# Tuning a nanobody against a phage tail protein

The target is a phage tail protein from Hyphomicrobiales, or possibly one domain of it: MPWAAANCVSTSPIAGGVEITDDEYRAAIEGIANGKVVSIEGGVFALIDPPMPEHEAPQEPEPAPPTLEDYRAAIRAHVDATAQARLYDNAVSCASYLNSTNPVWAAEAQAFVAWRDAVWAYVFAELDKVQSGQREQPTVEQFVAELAAAVPMEWPP

The starting nanobody is: QVQLQESGGGLVQAGGSLRLSCAASGTDFSILLAGWYRQAPGKERELVASILSGGNTIYADSVKGRFTISRDNAKNTVYLQMNSLKPEDTAVYYCAVYVYERSGRPRIKWYWGQGTQVTVSS

Predicted starting complex, target first:
Amino acid sequence: MPWAAANCVSTSPIAGGVEITDDEYRAAIEGIANGKVVSIEGGVFALIDPPMPEHEAPQEPEPAPPTLEDYRAAIRAHVDATAQARLYDNAVSCASYLNSTNPVWAAEAQAFVAWRDAVWAYVFAELDKVQSGQREQPTVEQFVAELAAAVPMEWPP
Amino acid sequence: QVQLQESGGGLVQAGGSLRLSCAASGTDFSILLAGWYRQAPGKERELVASILSGGNTIYADSVKGRFTISRDNAKNTVYLQMNSLKPEDTAVYYCAVYVYERSGRPRIKWYWGQGTQVTVSS
């Protein structure tokens, strides 16, 4: 006469187990092979799905608050993208043309450097307001959108 | 709101000198980049000289060694000293400034002067 206990079956008696039929034993062997587990809750034999691990429930991790570096990285990406929209490789590349022998590139580099410096002046002024309680801290995305609207790049004619 | 006032143009004989001035006025602003452009009749407008707030300057090849751009931050004024003037320097000269305004809603924008005539006679 086969026996069942939590997570197992046997043809021999199991301490704390329940006696099961030959048909139930066969079903348990097949069920275990197919990813089921044996339950004896309330002294009743059953084949159930494995319980979900408590800490593997499908939850996204709670987002960490943004850091100063998250803001800096997003601002750098905005500055680089502005140069790339004018077909420069990035901000450093655009700025490198300050002394170019091509006067169009040199004039563009001057305007870009002036704009980039105004971007960071705006950023530090707004950071000071947040740190002094004069404004609520924006999200990274809100701040970059605000920055783009307040300090738009205007290339020379 | 920034306003520009240009001065210093006029008629001069070849070999002479003129000094153009462009005074900016307004509330809570900084001039980041300033320059002079010129346009002769029938020609495209061209950059003559420009200066960053940090001092980097650019000059057109045709004016190098003769013209000097400078700025006085206390007066928010940009100057173009034009020496050894030639008839081919005859044009309307425009001040252009790239300005960061902090009053009200912060913004950055180009402001252009109305132009001042420079005529260099033979």
């Amino acid at each position: 006469m086969p026996w069942a206990a939590a997570n197992c079956v046997s043809t021999s008696p199991i301490a704390g187990g329940v006696e099961i039929t030959d048909d139930e034993y066969r079903a348990a062997i097949e069920g275990i092979a197919n990813g089921k587990v044996v339950s004896i809750e309330g002294g009743v034999f059953a084949l159930i799905d494995p319980p979900m691990p408590e800490h593997e429930a499908p939850q996204e991790p709670e987002p960490a608050p943004p850091t100063l570096e998250d803001y800096r990285a997003a601002i750098r990406a905005h500055v680089d993208a502005t140069a790339q929209a004018r077909l420069y490789d990035n901000a450093v590349s655009c700025a490198s043309y300050l002394n170019s022998t091509n006067p169009v590139w040199a004039a563009e580099a001057q305007a870009f450097v002036a704009w980039r410096d105004a971007v960071w002046a705006y950023v530090f002024a707004e950071l000071d307001k947040v740190q002094s309680g004069q404004r609520e801290q924006p999200t990274v995305e809100q701040f970059v959108a605000e920055l783009a609207a307040a300090v738009p790049m205007e290339w020379p004619p | 709101q920034v306003q520009l006032q240009e001065s210093g143009g006029g008629l001069v004989q070849a070999g002479g000198s003129l000094r153009l001035s462009c005074a900016a006025s307004g509330t809570d602003f900084s001039i980041l980049l300033a320059g002079w452009y010129r346009q002769a009749p029938g020609k495209e407008r061209e950059l003559v000289a420009s200066i960053l707030s940090g001092g980097n300057t650019i000059y057109a090849d045709s004016v190098k060694g003769r013209f000097t751009i400078s700025r006085d931050n206390a007066k928010n004024t940009v100057y173009l000293q034009m020496n050894s003037l030639k008839p081919e320097d005859t044009a309307v000269y425009y001040c252009a400034v790239y300005v960061y305004e902090r009053s009200g809603r912060p913004r950055i924008k180009w402001y252009w002067g109305q132009g001042t005539q420079v005529t260099v006679s033979s």

The site is largely helical, with small target alanines such as A111, A114 and A118 lying among Q110, W115 and Y122, beside a C-terminal loop running from V151 to P157. At the start, the binder's CDR1 and CDR2 gather around target Q110 and A114, while CDR3 covers the aromatic residues and the loop.

All structures and outcomes here are computed rather than measured, so real binding may differ. Each round makes its swaps in the binder, starting from the running best.

## L32P and Y98F

What happens when CDR1 gains a proline and a CDR3 tyrosine loses its hydroxyl? The modelled interface improves, and both swaps enter the running best.

P32 rests against target A114, as the leucine did. F98 keeps the ring's contacts with target A111, A114 and W115 but gives up those with E154, including a hydrogen bond. Meanwhile, binder W110 gains a backbone hydrogen bond to target E154. The hydroxyl seems dispensable on this nonpolar patch, though either swap could account for the gain.

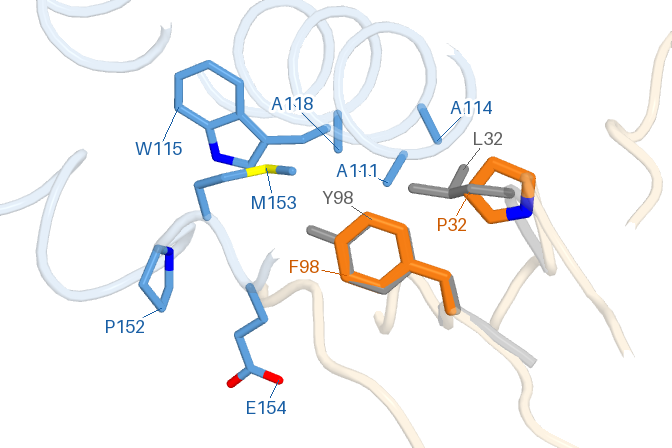
Y98F and L32P near target A111, A114, W115 and E154, with old side chains gray, new ones orange and target residues blue. Here and below, any dashes link polar atoms that lie close in one sampled model; the text goes by what most predictions agree on, which may be fewer bonds.

## N56Y and I108Q

Can CDR2 take an aromatic ring while CDR3 takes an amide? The pair comes out far behind in the prediction, with no reliable placement on the target, and is dropped.

N56 had hydrogen-bonded to target N99 and Q110, and I108 had nestled against target W115, A118 and V151. Tyrosine may be too bulky for the first job, or glutamine too long and polar for the second.

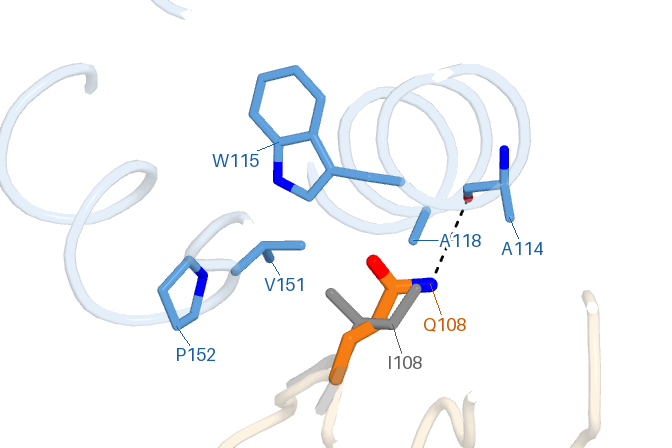
I108Q beside target W115, A118 and V151.

## L33G and S50G

Suppose CDR1 and CDR2 each lose a side chain: what follows? The modelled interface deteriorates sharply, and the running best stands.

Glycine can supply neither the packing of L33 against target Q110 and A111 nor the side-chain hydrogen bond from S50 to Q110. It may also loosen the binder's backbone, but the model settles on no clear complex in which to check.

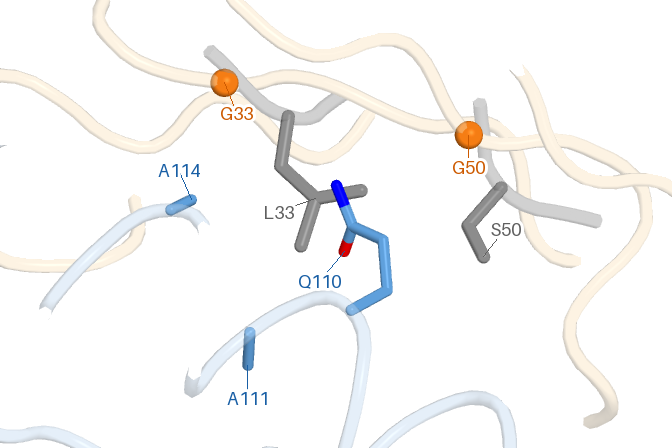
L33G and S50G with target Q110, A111 and A114.

## P32D and F98W

How about a charge in CDR1 and a larger ring in CDR3? This combination is predicted to be strongly deleterious and is discarded.

P32 and F98 had shared target A114, with F98 also reaching target A111 and W115. The new binding geometry is uncertain, but burying aspartate there would probably be costly, and tryptophan could crowd the helix.

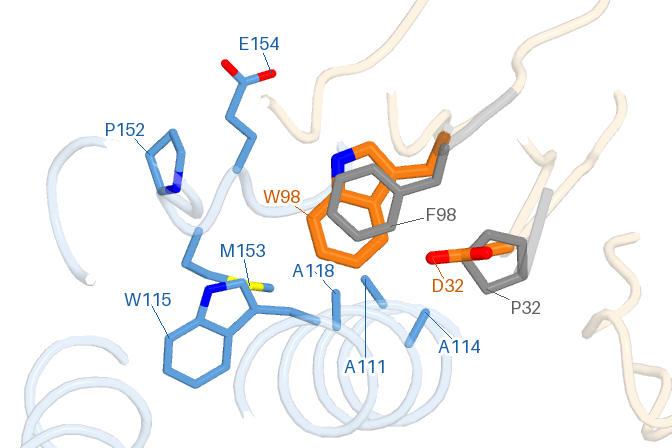
F98W and P32D near target A111, A114 and W115.

## I58Y and W110H

Would polar rings serve at these CDR2 and CDR3 positions? By the model, the variant is much less likely to bind, so neither swap stays.

I58 had lain across target P103, A106, A107 and Q110. Binder W110 had hydrogen-bonded to target E154 and covered both it and P156. With no dependable structure, we can only infer that tyrosine fits poorly or that histidine covers too little.

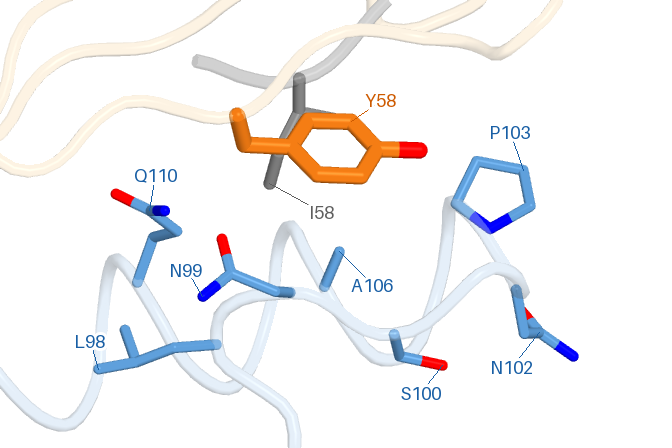
I58Y among target P103, A106 and Q110.

## Y100L and P106V

What do two branched aliphatic residues do in CDR3? They come out far ahead in the prediction and join the running best.

L100 keeps target A118 but lets go of A121. V106 now meets target A121 as well as Y122, the proline's partner. Nearby, binder R105 gains packing and a hydrogen bond with target Y122, while binder I108 trades target V151 for A114. Compact side chains may suit this alanine-rich surface, and removing proline may let the loop settle differently.

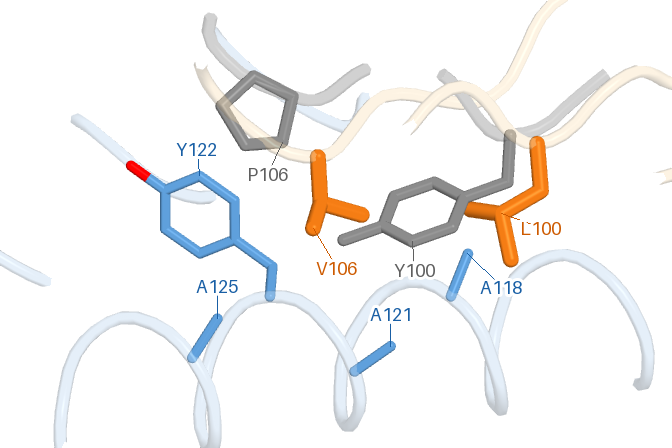
P106V and Y100L alongside target A118, A121 and Y122.

## I58G and W110F

Can glycine in CDR2 and phenylalanine in CDR3 stand in for larger residues? The result is far inferior by the score and is set aside.

No convincing docking emerges. Glycine removes the side chain that met target P103, A106 and Q110. Phenylalanine offers target E154 and P156 a smaller ring, without tryptophan's hydrogen-bond donor. Either loss could matter.

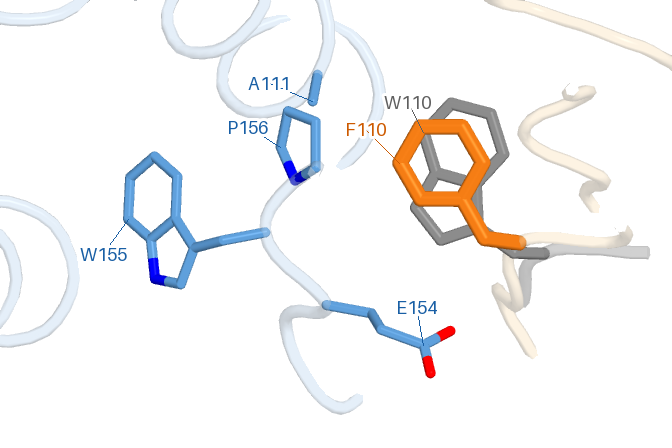
W110F next to target E154, W155 and P156.

## L33F and L52M

Are these CDR1 and CDR2 leucines interchangeable with other hydrophobic residues? The pair falls far behind in the prediction, and both leucines stay.

L33 had touched target Q110 and A111, and L52 target Q110 and V113. The variant cannot be placed with confidence even though both replacements are nonpolar, which suggests that shape matters around Q110.

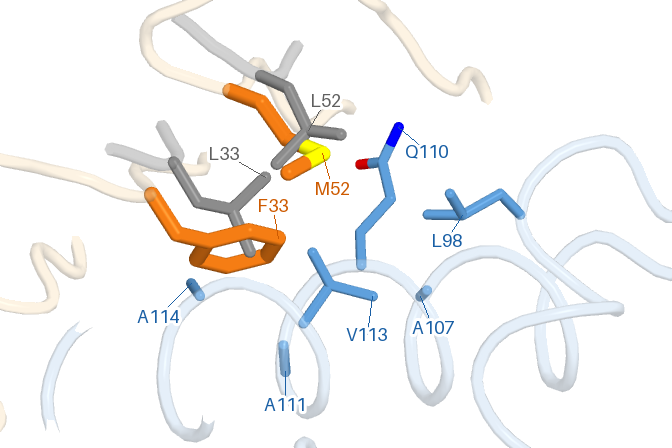
L33F and L52M around target Q110, A111 and V113.

## L33S and R107L

What if CDR1 becomes more polar and CDR3 less so? Binding becomes much less likely, by the model, and the running best is unchanged.

Binder R107 had only grazed target A150, so losing L33's packing on target Q110 and A111 is the more obvious suspect. Yet no trustworthy complex results, and arginine could matter to the loop itself.

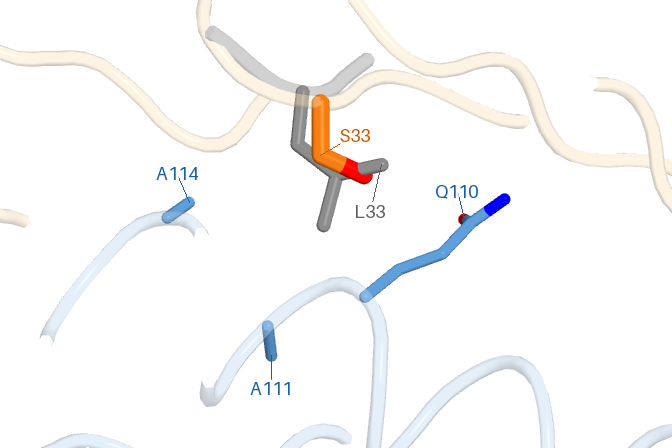
L33S facing target Q110, A111 and A114.

## R105Y and I108Y

Does CDR3 have a use for two more tyrosines? They are predicted to be highly deleterious and are not kept.

R105 had hydrogen-bonded to target Y122, and I108 had sat against target A114, W115 and A118. The binder's position is now unresolved, perhaps because a ring at 108 needs more room than the helix leaves.

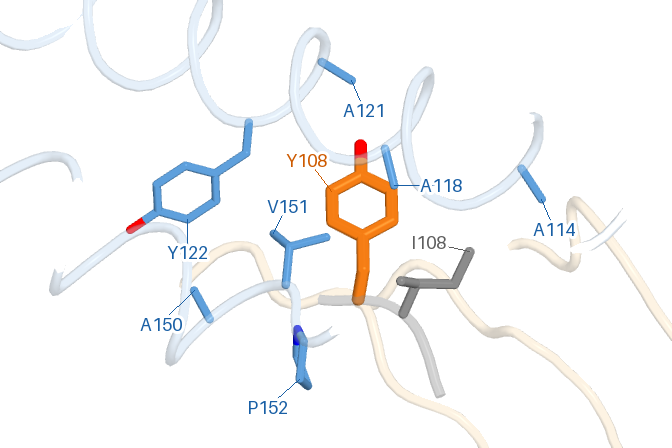
I108Y near target A114, A118 and V151.

## Y59L and R105S

What comes of trimming a CDR2 tyrosine and a CDR3 arginine? The change is predicted to be about neutral, and the running best stays as it is.

Y59 had only brushed target P103, and L59 finds no consistent partner. S105 loses the arginine's hydrogen bond and scarcely reaches target Y122, suggesting that this bond is worth less than it appears.

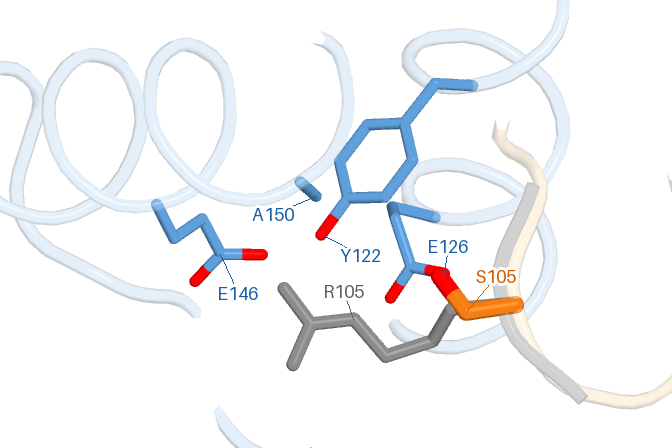
R105S with target Y122, E126 and A150.

## R105G and I108T

And if CDR3 takes glycine and threonine? This design is superior by the score and becomes the running best.

G105 leaves target Y122 and just skims K129. T108 exchanges the isoleucine's contacts on target A114, W115 and A118 for packing on V151 and a backbone-to-backbone hydrogen bond with A150. Elsewhere, binder L33 takes over target A114 from P32, F98 shifts from target A111 to A118, and S50 adds a backbone hydrogen bond to target Q110. Flexible glycine and small, branched threonine may together let the loop reseat.

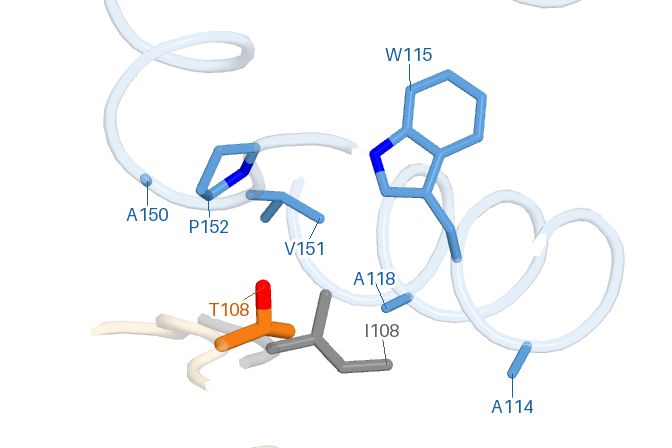
I108T among target W115, A118, A150 and V151.

## I58H and T108D

How do histidine in CDR2 and aspartate in CDR3 fare? The modelled interface deteriorates greatly, and both are dropped.

I58 had covered target A106, A107 and Q110, a patch that may disfavor a polar ring. Aspartate would bring a charge to where T108 met target A150 and V151. Both explanations are tentative, since the model finds no firm arrangement.

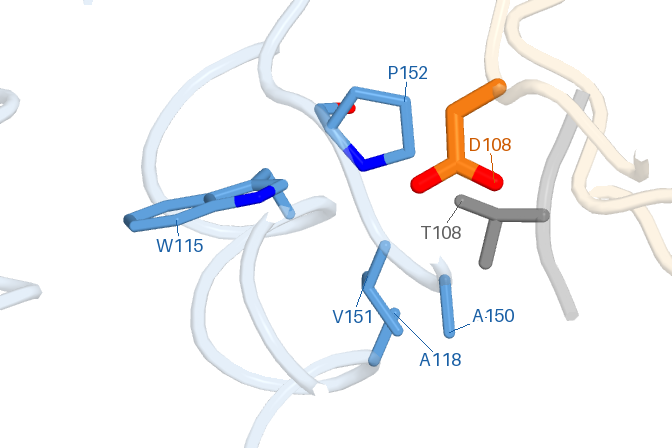
T108D beside target A150, V151 and P152.

## I51V and R107I

What about a small trim in CDR2 with a new isoleucine in CDR3? By the score the pair is far inferior, and it is not carried forward.

Binder position 51 stays at the fringe of target Q110. Unlike the marginal arginine, I107 leans on target Y122 and forms a backbone hydrogen bond with A150. However, binder L33, F98 and V106 lose target A114, A118 and A121, respectively. With other contacts also gained, the changes do not clearly explain so large a drop.

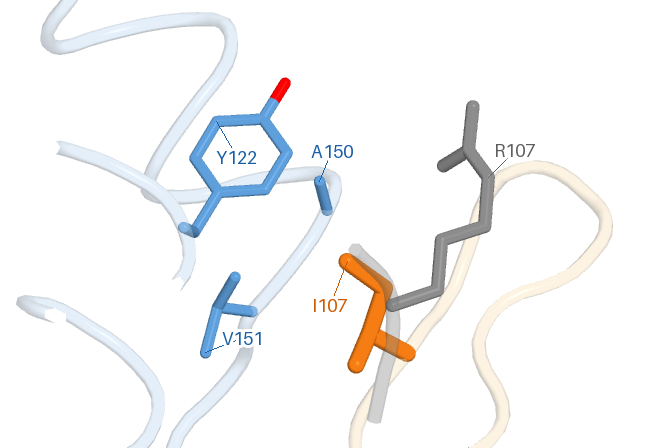
R107I near target Y122, A150 and V151.

## L52I and G105S

Does it matter if a CDR2 branch point moves and a CDR3 glycine becomes serine? The variant comes out behind in the prediction, leaving the running best in place.

I52 extends the leucine's contact with target Q110 to V113 and A114, while S105 only skirts target E126 and K129. Binder S50 loses its backbone hydrogen bond to target Q110, and V106 loses target A121. Those losses may outweigh the added packing.

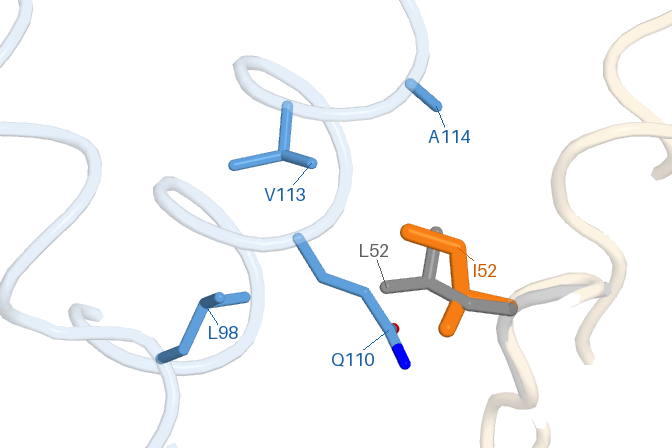
L52I against target Q110, V113 and A114.

## The resulting design

The overall best carries L32P, Y98F, Y100L, R105G, P106V and I108T. It comes out far ahead of the start in the prediction, with a confidently modelled interface.

Its sequence is: QVQLQESGGGLVQAGGSLRLSCAASGTDFSIPLAGWYRQAPGKERELVASILSGGNTIYADSVKGRFTISRDNAKNTVYLQMNSLKPEDTAVYYCAVFVLERSGGVRTKWYWGQGTQVTVSS

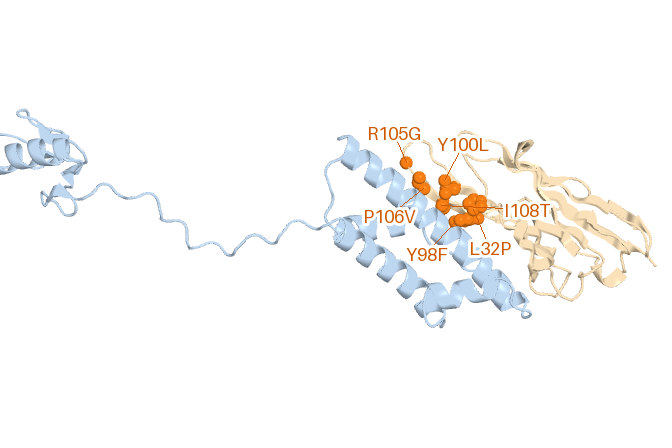
The whole final complex, with the target pale blue, the binder pale orange and side chains that differ from the start as orange spheres.

## What this target wants

Because the swaps came in pairs, preferences at single positions are inferences. Around target Q110, the predictions favor aliphatic packing from binder L33, L52 and I58, with small polar S50 and N56 supplying hydrogen bonds.

Along the target helix from A114 to Y122, they favor a nonpolar row of binder F98, L100 and V106. Near the target's C-terminus, they favor compact, uncharged T108 against target A150 and V151, accompanied by glycine at binder 105, and binder W110 against target E154.

The predictions argue against shrinking binder 33 or 58 or putting rings there, placing bulk or charge at 108, reducing W110, and making R107 aliphatic. They favor preserving the fit across the whole site over adding contacts at one spot.